Designing a minibinder against a LysR family regulator

How can a small protein cover a surface that mixes an exposed strand edge, greasy helical side chains and charges of both signs? That is the problem posed by this site on a DNA-binding transcriptional LysR family regulator from Actinomycetes. All structures and binding effects here are computed, and none has been tested by experiment.

Target sequence: MNRSFTEETGAGIRLVRGDSPLAGVDTGEADAAVVRGDVPEGAKVRARRLSGERRVAAVARSAPLAARRVLDWAELAGHPLVVNTVTGTARPELWPPEARPQVRCTAGNVDEWVEAIAAGHGVGVAPEAVRRHAHPGVRYIRLKNAPEVPVHVVTPLDGAHPLAVRYAAAAERLLTAPGR

Starting binder, 74 residues: MEPIRIEVGPGNRIHLIITFEDGDRVTFAIDADTAVEVAERAKRQGIDPEIEAEADLSPEERALLAELREIARQ

Predicted complex (target, then binder):
Amino acid sequence: MNRSFTEETGAGIRLVRGDSPLAGVDTGEADAAVVRGDVPEGAKVRARRLSGERRVAAVARSAPLAARRVLDWAELAGHPLVVNTVTGTARPELWPPEARPQVRCTAGNVDEWVEAIAAGHGVGVAPEAVRRHAHPGVRYIRLKNAPEVPVHVVTPLDGAHPLAVRYAAAAERLLTAPGR
Amino acid sequence: MEPIRIEVGPGNRIHLIITFEDGDRVTFAIDADTAVEVAERAKRQGIDPEIEAEADLSPEERALLAELREIARQ
Repeated sequence: MNRSFTEETGAGIRLVRGDSPLAGVDTGEADAAVVRGDVPEGAKVRARRLSGERRVAAVARSAPLAARRVLDWAELAGHPLVVNTVTGTARPELWPPEARPQVRCTAGNVDEWVEAIAAGHGVGVAPEAVRRHAHPGVRYIRLKNAPEVPVHVVTPLDGAHPLAVRYAAAAERLLTAPGR
Repeated sequence: MEPIRIEVGPGNRIHLIITFEDGDRVTFAIDADTAVEVAERAKRQGIDPEIEAEADLSPEERALLAELREIARQ
């Protein structure tokens, strides 16, 4: 059962979904969270950046782009974008203002996002780990020159600082070890 | 190497639990992609993650559970 939380920020109203890792910290169900992408402004958390994650493109298997082995980040501006508005890490603001892709379609979760891409509504951009979401109508293609996806460990702002440090260090050992 | 456990619960509630040598525990809220990555990295580091499940999982959550258990088996 999904719960939705509304958190108002300086840029407007943002919904914090109950299935988001940040929500688990807000409710106290978890001591910390690992958040892919930007941490919402105004969240009452300490955030520690871990190493970034590479991005991949997701394209319809039927599209001409599917024949490519590698795509350049900049060329994606010429293609409509499918955006996962709840858990996605990509938004048009990642491109320069004069060369941004137009959002054609939005999705509320990764399954809807993959289906929309398979149906030809646009291209997707996601952290490399999203490749595990296989779909017969979608191909994942390496991106060059793309910005990394930030990864953060967040802890409650009012929590003890030494515990926040300890928890962040534990996550770093698991998620940033060399050799990948 | 700290023992780790990944618990999959309803509503896409996925927790990574790390137990420190002094018995202290931390519960991280994580997403499914992170859970898979953690399990894979733990295996590469010689750590066998413990995979647990709550009751009443959706088909999506059951699929994640199966994926995690396969990784843990090596």

The binder's third strand pairs with the target's backbone from Asp31 to Val34, and its first helix lies against the target nearby. Each variant is made from the running best, initially this design. Mutated residues always belong to the binder, and the partners they touch belong to the target.

1. What do Ala29Gly and Asp33Asn do together? Ala29, in strand 3, rests on Pro21 and Ala33. Asp33, in helix 1, touches Ala129, salt-bridges Arg132 and hydrogen-bonds to His133. Result: Predicted binding is weaker, so the start stays. Glycine keeps the backbone pairing but loses the packing, while asparagine holds only a hydrogen bond to Arg132. Either loss could be responsible.

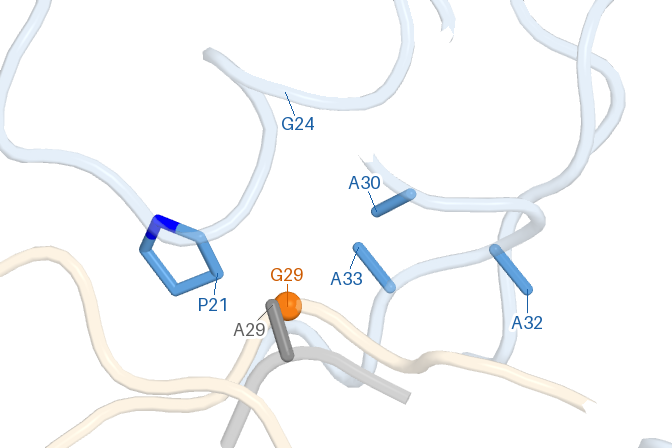
Ala29Gly near target Pro21 and Ala33, with the old side chain gray, the new orange and target residues blue. Here and below, any dashes link polar atoms that lie close in one sampled model; the text follows the consensus of the predictions, so the two can differ.

2. How does Glu37Gln fare? Glu37, in helix 1, salt-bridges Arg36, touches Leu175 and lies close to Glu53. Result: Predicted affinity rises, making this the running best. Glutamine hydrogen-bonds to Arg36 and still meets Leu175. The neutral amide probably relieves repulsion from Glu53 while preserving a polar link.

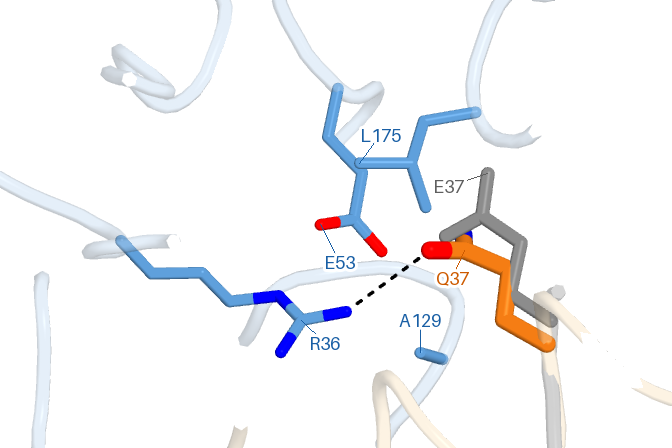
Glu37Gln among target Arg36, Glu53 and Leu175.

3. What happens with Asp33Arg, which reverses the charge facing Arg132 and His133? Result: The mutation is predicted to be severely damaging and is dropped. Arginine leans on Val130 instead of the former partners, and binder Asp31 loses its bridge to Arg36. A cation is probably repelled by this basic patch.

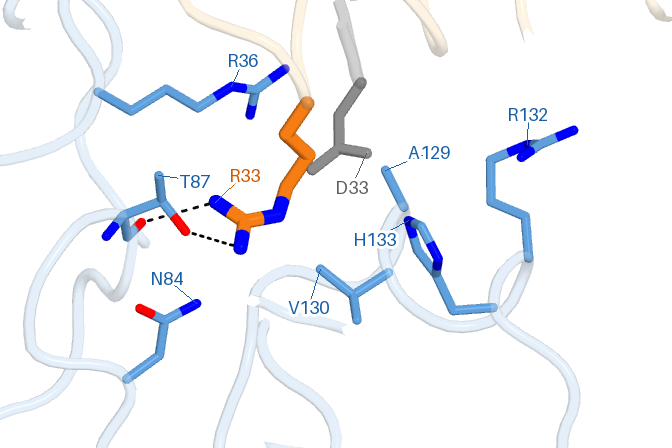
Asp33Arg with target Val130, Arg132 and His133.

4. What follows from Ala32Glu and Gln45Glu, both in helix 1? Ala32 grazes Arg132, and Gln45 hydrogen-bonds to the backbone of Arg173. Result: Predicted affinity is about level, and the running best stands. Glu32 gains a salt bridge to Arg132, while Glu45 has no lasting partner, so gain and loss may cancel.

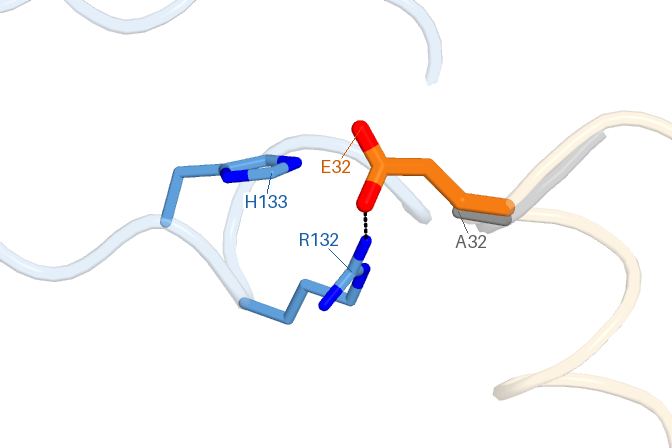
Ala32Glu beside target Arg132 and His133.

5. How do Asp24His and Arg41Asn compare with the running best? Asp24, in strand 3, salt-bridges Arg166. Arg41, in helix 1, lies against Leu174 and Leu175 and hydrogen-bonds to the latter's backbone. Result: The pair is expected to enhance affinity, and both are carried forward. His24 touches Leu163 and hydrogen-bonds to Tyr167. Asn41 bonds to the backbones of both leucines and contacts Ala177. Its short amide may suit the end of this target helix, but either mutation could supply the gain.

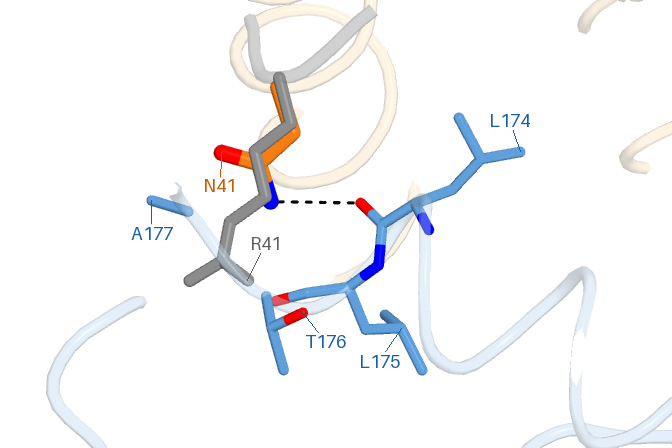
Arg41Asn beside target Leu174, Leu175 and Ala177.

6. What about Ile18Leu with Phe28Tyr? Ile18, in strand 2, touches Leu174, while Phe28, in strand 3, sits among Ala32, Val153, Tyr167 and Ala171. Result: The variant is inferior by the score and is set aside. Leu18 still meets Leu174. Tyr28 hydrogen-bonds to the backbone of Ala164 but leaves Tyr167 and Ala171, and binder Asp22 loses its bridge to Arg166. Accommodating the hydroxyl may shift the ring in its nonpolar pocket.

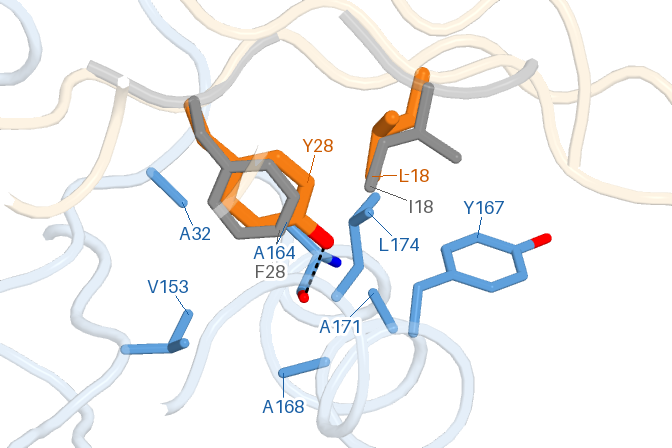
Phe28Tyr and Ile18Leu with target Val153, Ala164, Tyr167 and Leu174.

7. Does Ile4Leu matter, where strand 1 meets Leu174? Result: It is predicted to be tolerated, with no gain, and is not kept. Leucine makes the same contact, suggesting that either branching pattern fits.

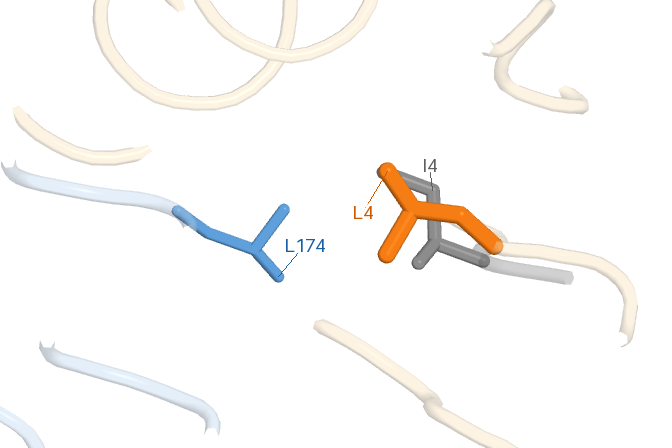
Ile4Leu next to target Leu174.

8. What comes of Phe28Ala with Ala32Glu? Phe28 occupies the pocket by Val153, and Ala32 lies at the fringe of Arg132. Result: Predicted affinity falls, and neither is kept. Glu32 bridges to Arg132, but Ala28 no longer reaches Val153 or Ala171. The vacated pocket is the likelier cause, since Ala32Glu was part of a tolerated pair in variant 4.

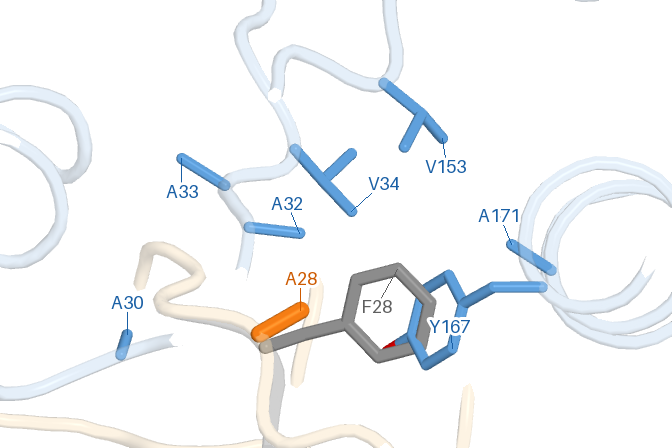
Phe28Ala among target Ala32, Val153, Tyr167 and Ala171.

9. What is the effect of Arg44His and Glu67Gln? Arg44, in helix 1, only brushes Ala177, while Glu67, in helix 2, salt-bridges Arg132. Result: The pair is expected to reduce affinity and is discarded. His44 rests on Pro178, and Gln67 hydrogen-bonds to Arg132. Losing the charge pair is a plausible cause, though it is not tested alone here.

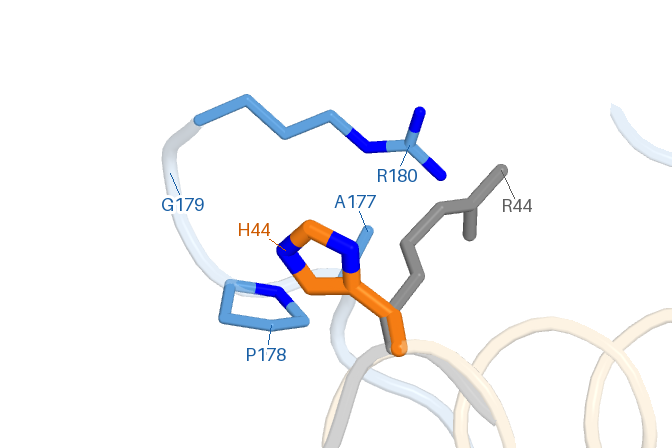
Arg44His near target Ala177 and Pro178.

10. How does helix 1 take Asp33Glu and Val36Pro? Asp33 engages Arg132 and His133, and Val36 leans on Arg132. Result: Predicted binding is much weaker, so the running best remains. Glu33 keeps both polar links and Pro36 still touches Arg132, so the contacts do not explain the drop. Proline may distort the helix, or the longer acid may fit poorly.

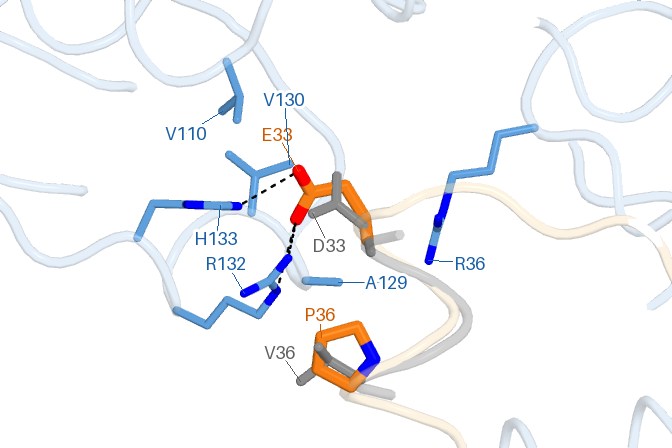
Asp33Glu and Val36Pro with target Val130, Arg132 and His133.

11. What does His24Glu change, given that histidine touches Leu163 and hydrogen-bonds to Tyr167? Result: Predicted affinity holds about steady, and His24 stays. Glutamate reproduces both contacts, so reach and hydrogen bonding seem to count for more than charge here.

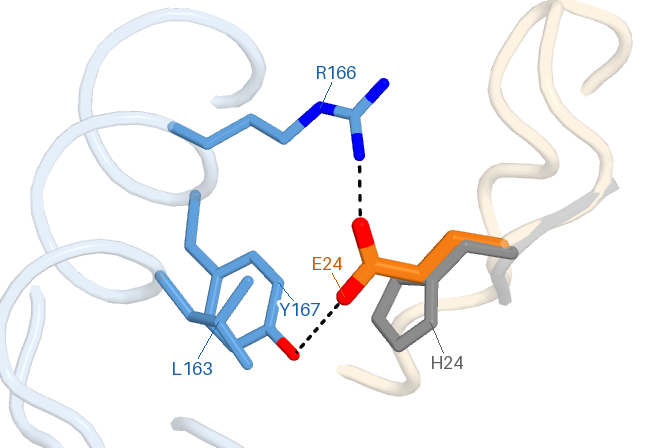
His24Glu near target Leu163, Arg166 and Tyr167.

12. Where do Arg13Lys and Asp31Glu lead? Arg13, in strand 2, scarcely reaches Glu29, and the loop residue Asp31 salt-bridges Arg36. Result: The variant is about equal by the score and is not adopted. Lys13 bridges to Glu29, and Glu31 keeps Arg36 while adding Pro21. Binder Thr34 and Gln37 lose their hydrogen bonds to Arg36, perhaps offsetting those gains.

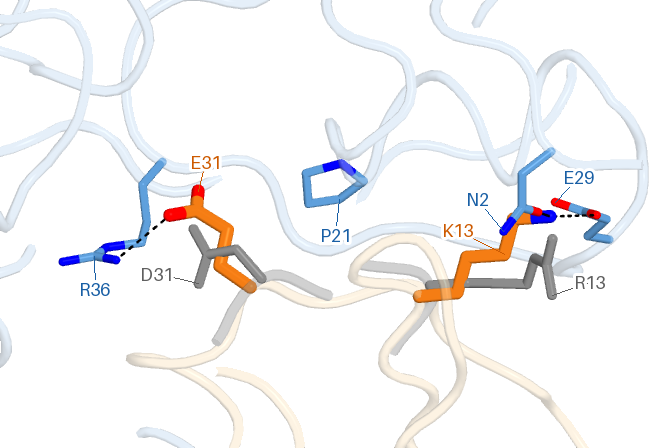
Asp31Glu and Arg13Lys with target Pro21, Glu29 and Arg36.

13. What does Ile18Leu do alone at its contact with Leu174? Result: Predicted binding is essentially unchanged, and Ile18 remains. Leucine preserves the packing, which points to Phe28Tyr as the likely liability in variant 6.

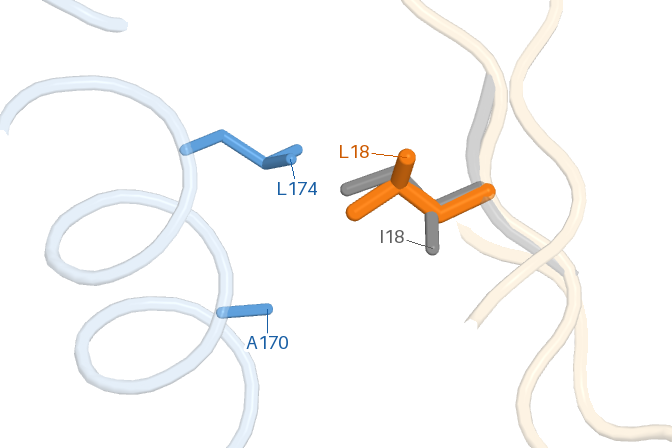
Ile18Leu beside target Ala170 and Leu174.

14. How does Glu67Trp fare, putting a large ring in place of the acid paired with Arg132? Result: Predicted affinity falls sharply, and the mutation is dropped. Tryptophan lies against Arg132 and His133, and binder Glu40 picks up a bridge to Arg132. Apparently neither makes up for the acid at position 67, and the added bulk may cost more still.

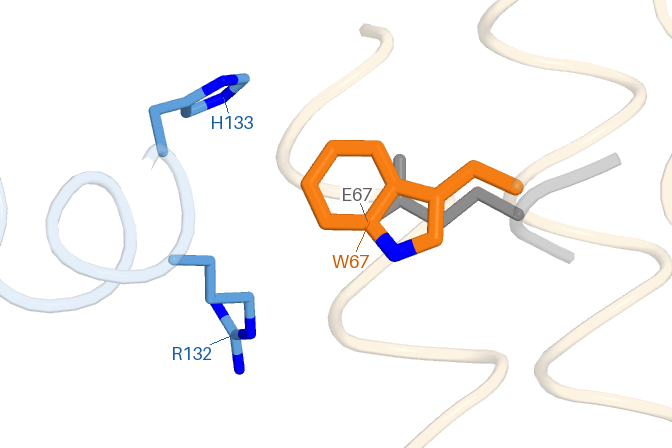
Glu67Trp beside target Arg132 and His133.

15. What happens with Glu2Arg, at a loop position with no stable partner in the running best? Result: The reversal is predicted to be tolerated, but brings no gain and is not kept. Arginine also finds no lasting contact, which probably explains the indifference.

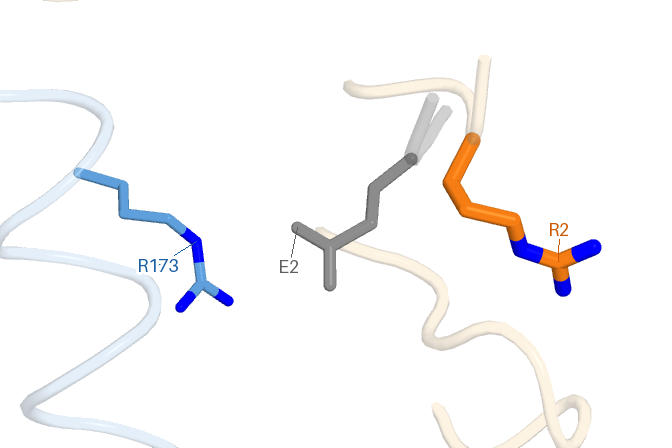
Glu2Arg near target Arg173.

16. What do His24Asn and Glu67Gln do together? His24 contacts Leu163 and Tyr167, and Glu67 pairs with Arg132. Result: The combination is predicted to be damaging and is left behind. Asn24 only skims its neighbors, and Gln67 again trades a salt bridge for a hydrogen bond. Both may contribute, although the parallel with variant 9 casts suspicion on Glu67Gln.

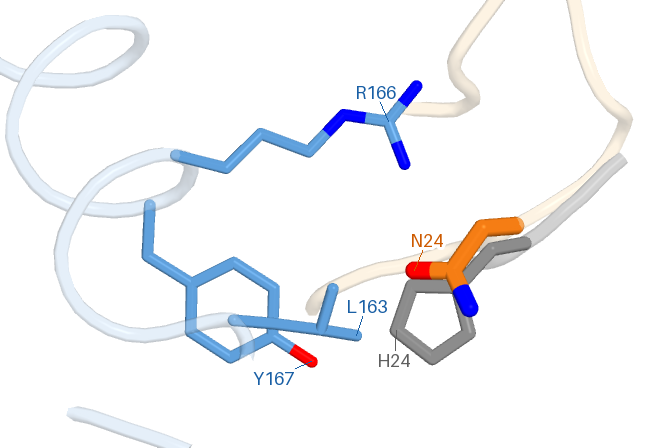
His24Asn near target Leu163, Arg166 and Tyr167.

17. What follows from Asp22Gln, at a loop residue that salt-bridges Arg166? Result: Predicted binding is weaker, so Asp22 stays. Glutamine has no consistent partner, binder Phe20 loses Arg166 and Ala170, and binder Ile18 loses Leu174. The bridge may help hold the neighboring strand against the target.

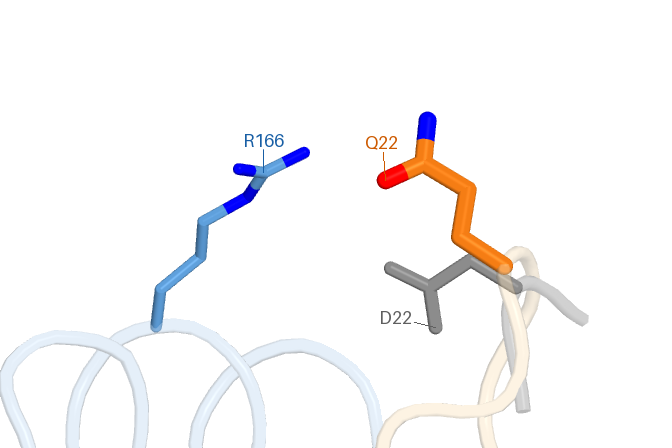
Asp22Gln beside target Arg166.

The overall best is variant 5, which carries Asp24His, Glu37Gln and Arg41Asn and is predicted to bind more strongly than the start, with a confidently modeled interface.

Final binder: MEPIRIEVGPGNRIHLIITFEDGHRVTFAIDADTAVQVAENAKRQGIDPEIEAEADLSPEERALLAELREIARQ

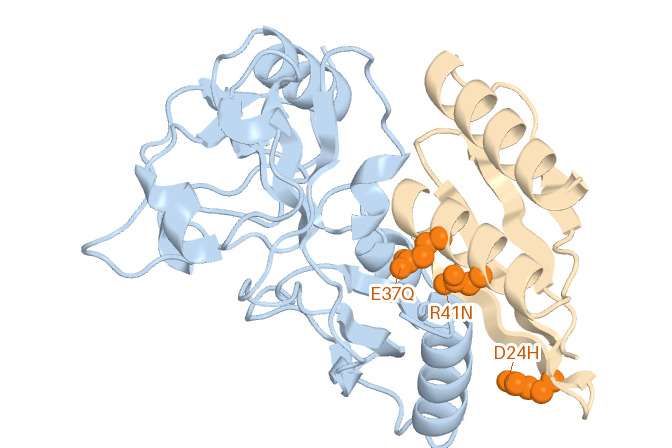
The final complex, with the target pale blue, the binder pale orange and side chains that differ from the start as orange spheres.

The predictions favor a binder that pairs with the target's strand through Thr27 and Ala29 and fills the adjacent pocket with Phe28. Isoleucine or leucine at binder positions 4 and 18 covers target Leu174. Around this core, acids face the target's arginines: Asp22 meets Arg166, Asp31 meets Arg36, and Asp33 and Glu67 share Arg132. Near target Glu53, however, neutral Gln37 is preferred to an acid. Asn41, which bonds to the target's backbone, is favored together with a polar residue at position 24 long enough to reach target Leu163 and Tyr167.

The predictions argue against removing the acids at binder positions 22, 33 and 67, especially for arginine at 33 or tryptophan at 67. Less directly, the paired mutations warn against shrinking Phe28, adding a hydroxyl to it, or placing proline at position 36 in the first helix.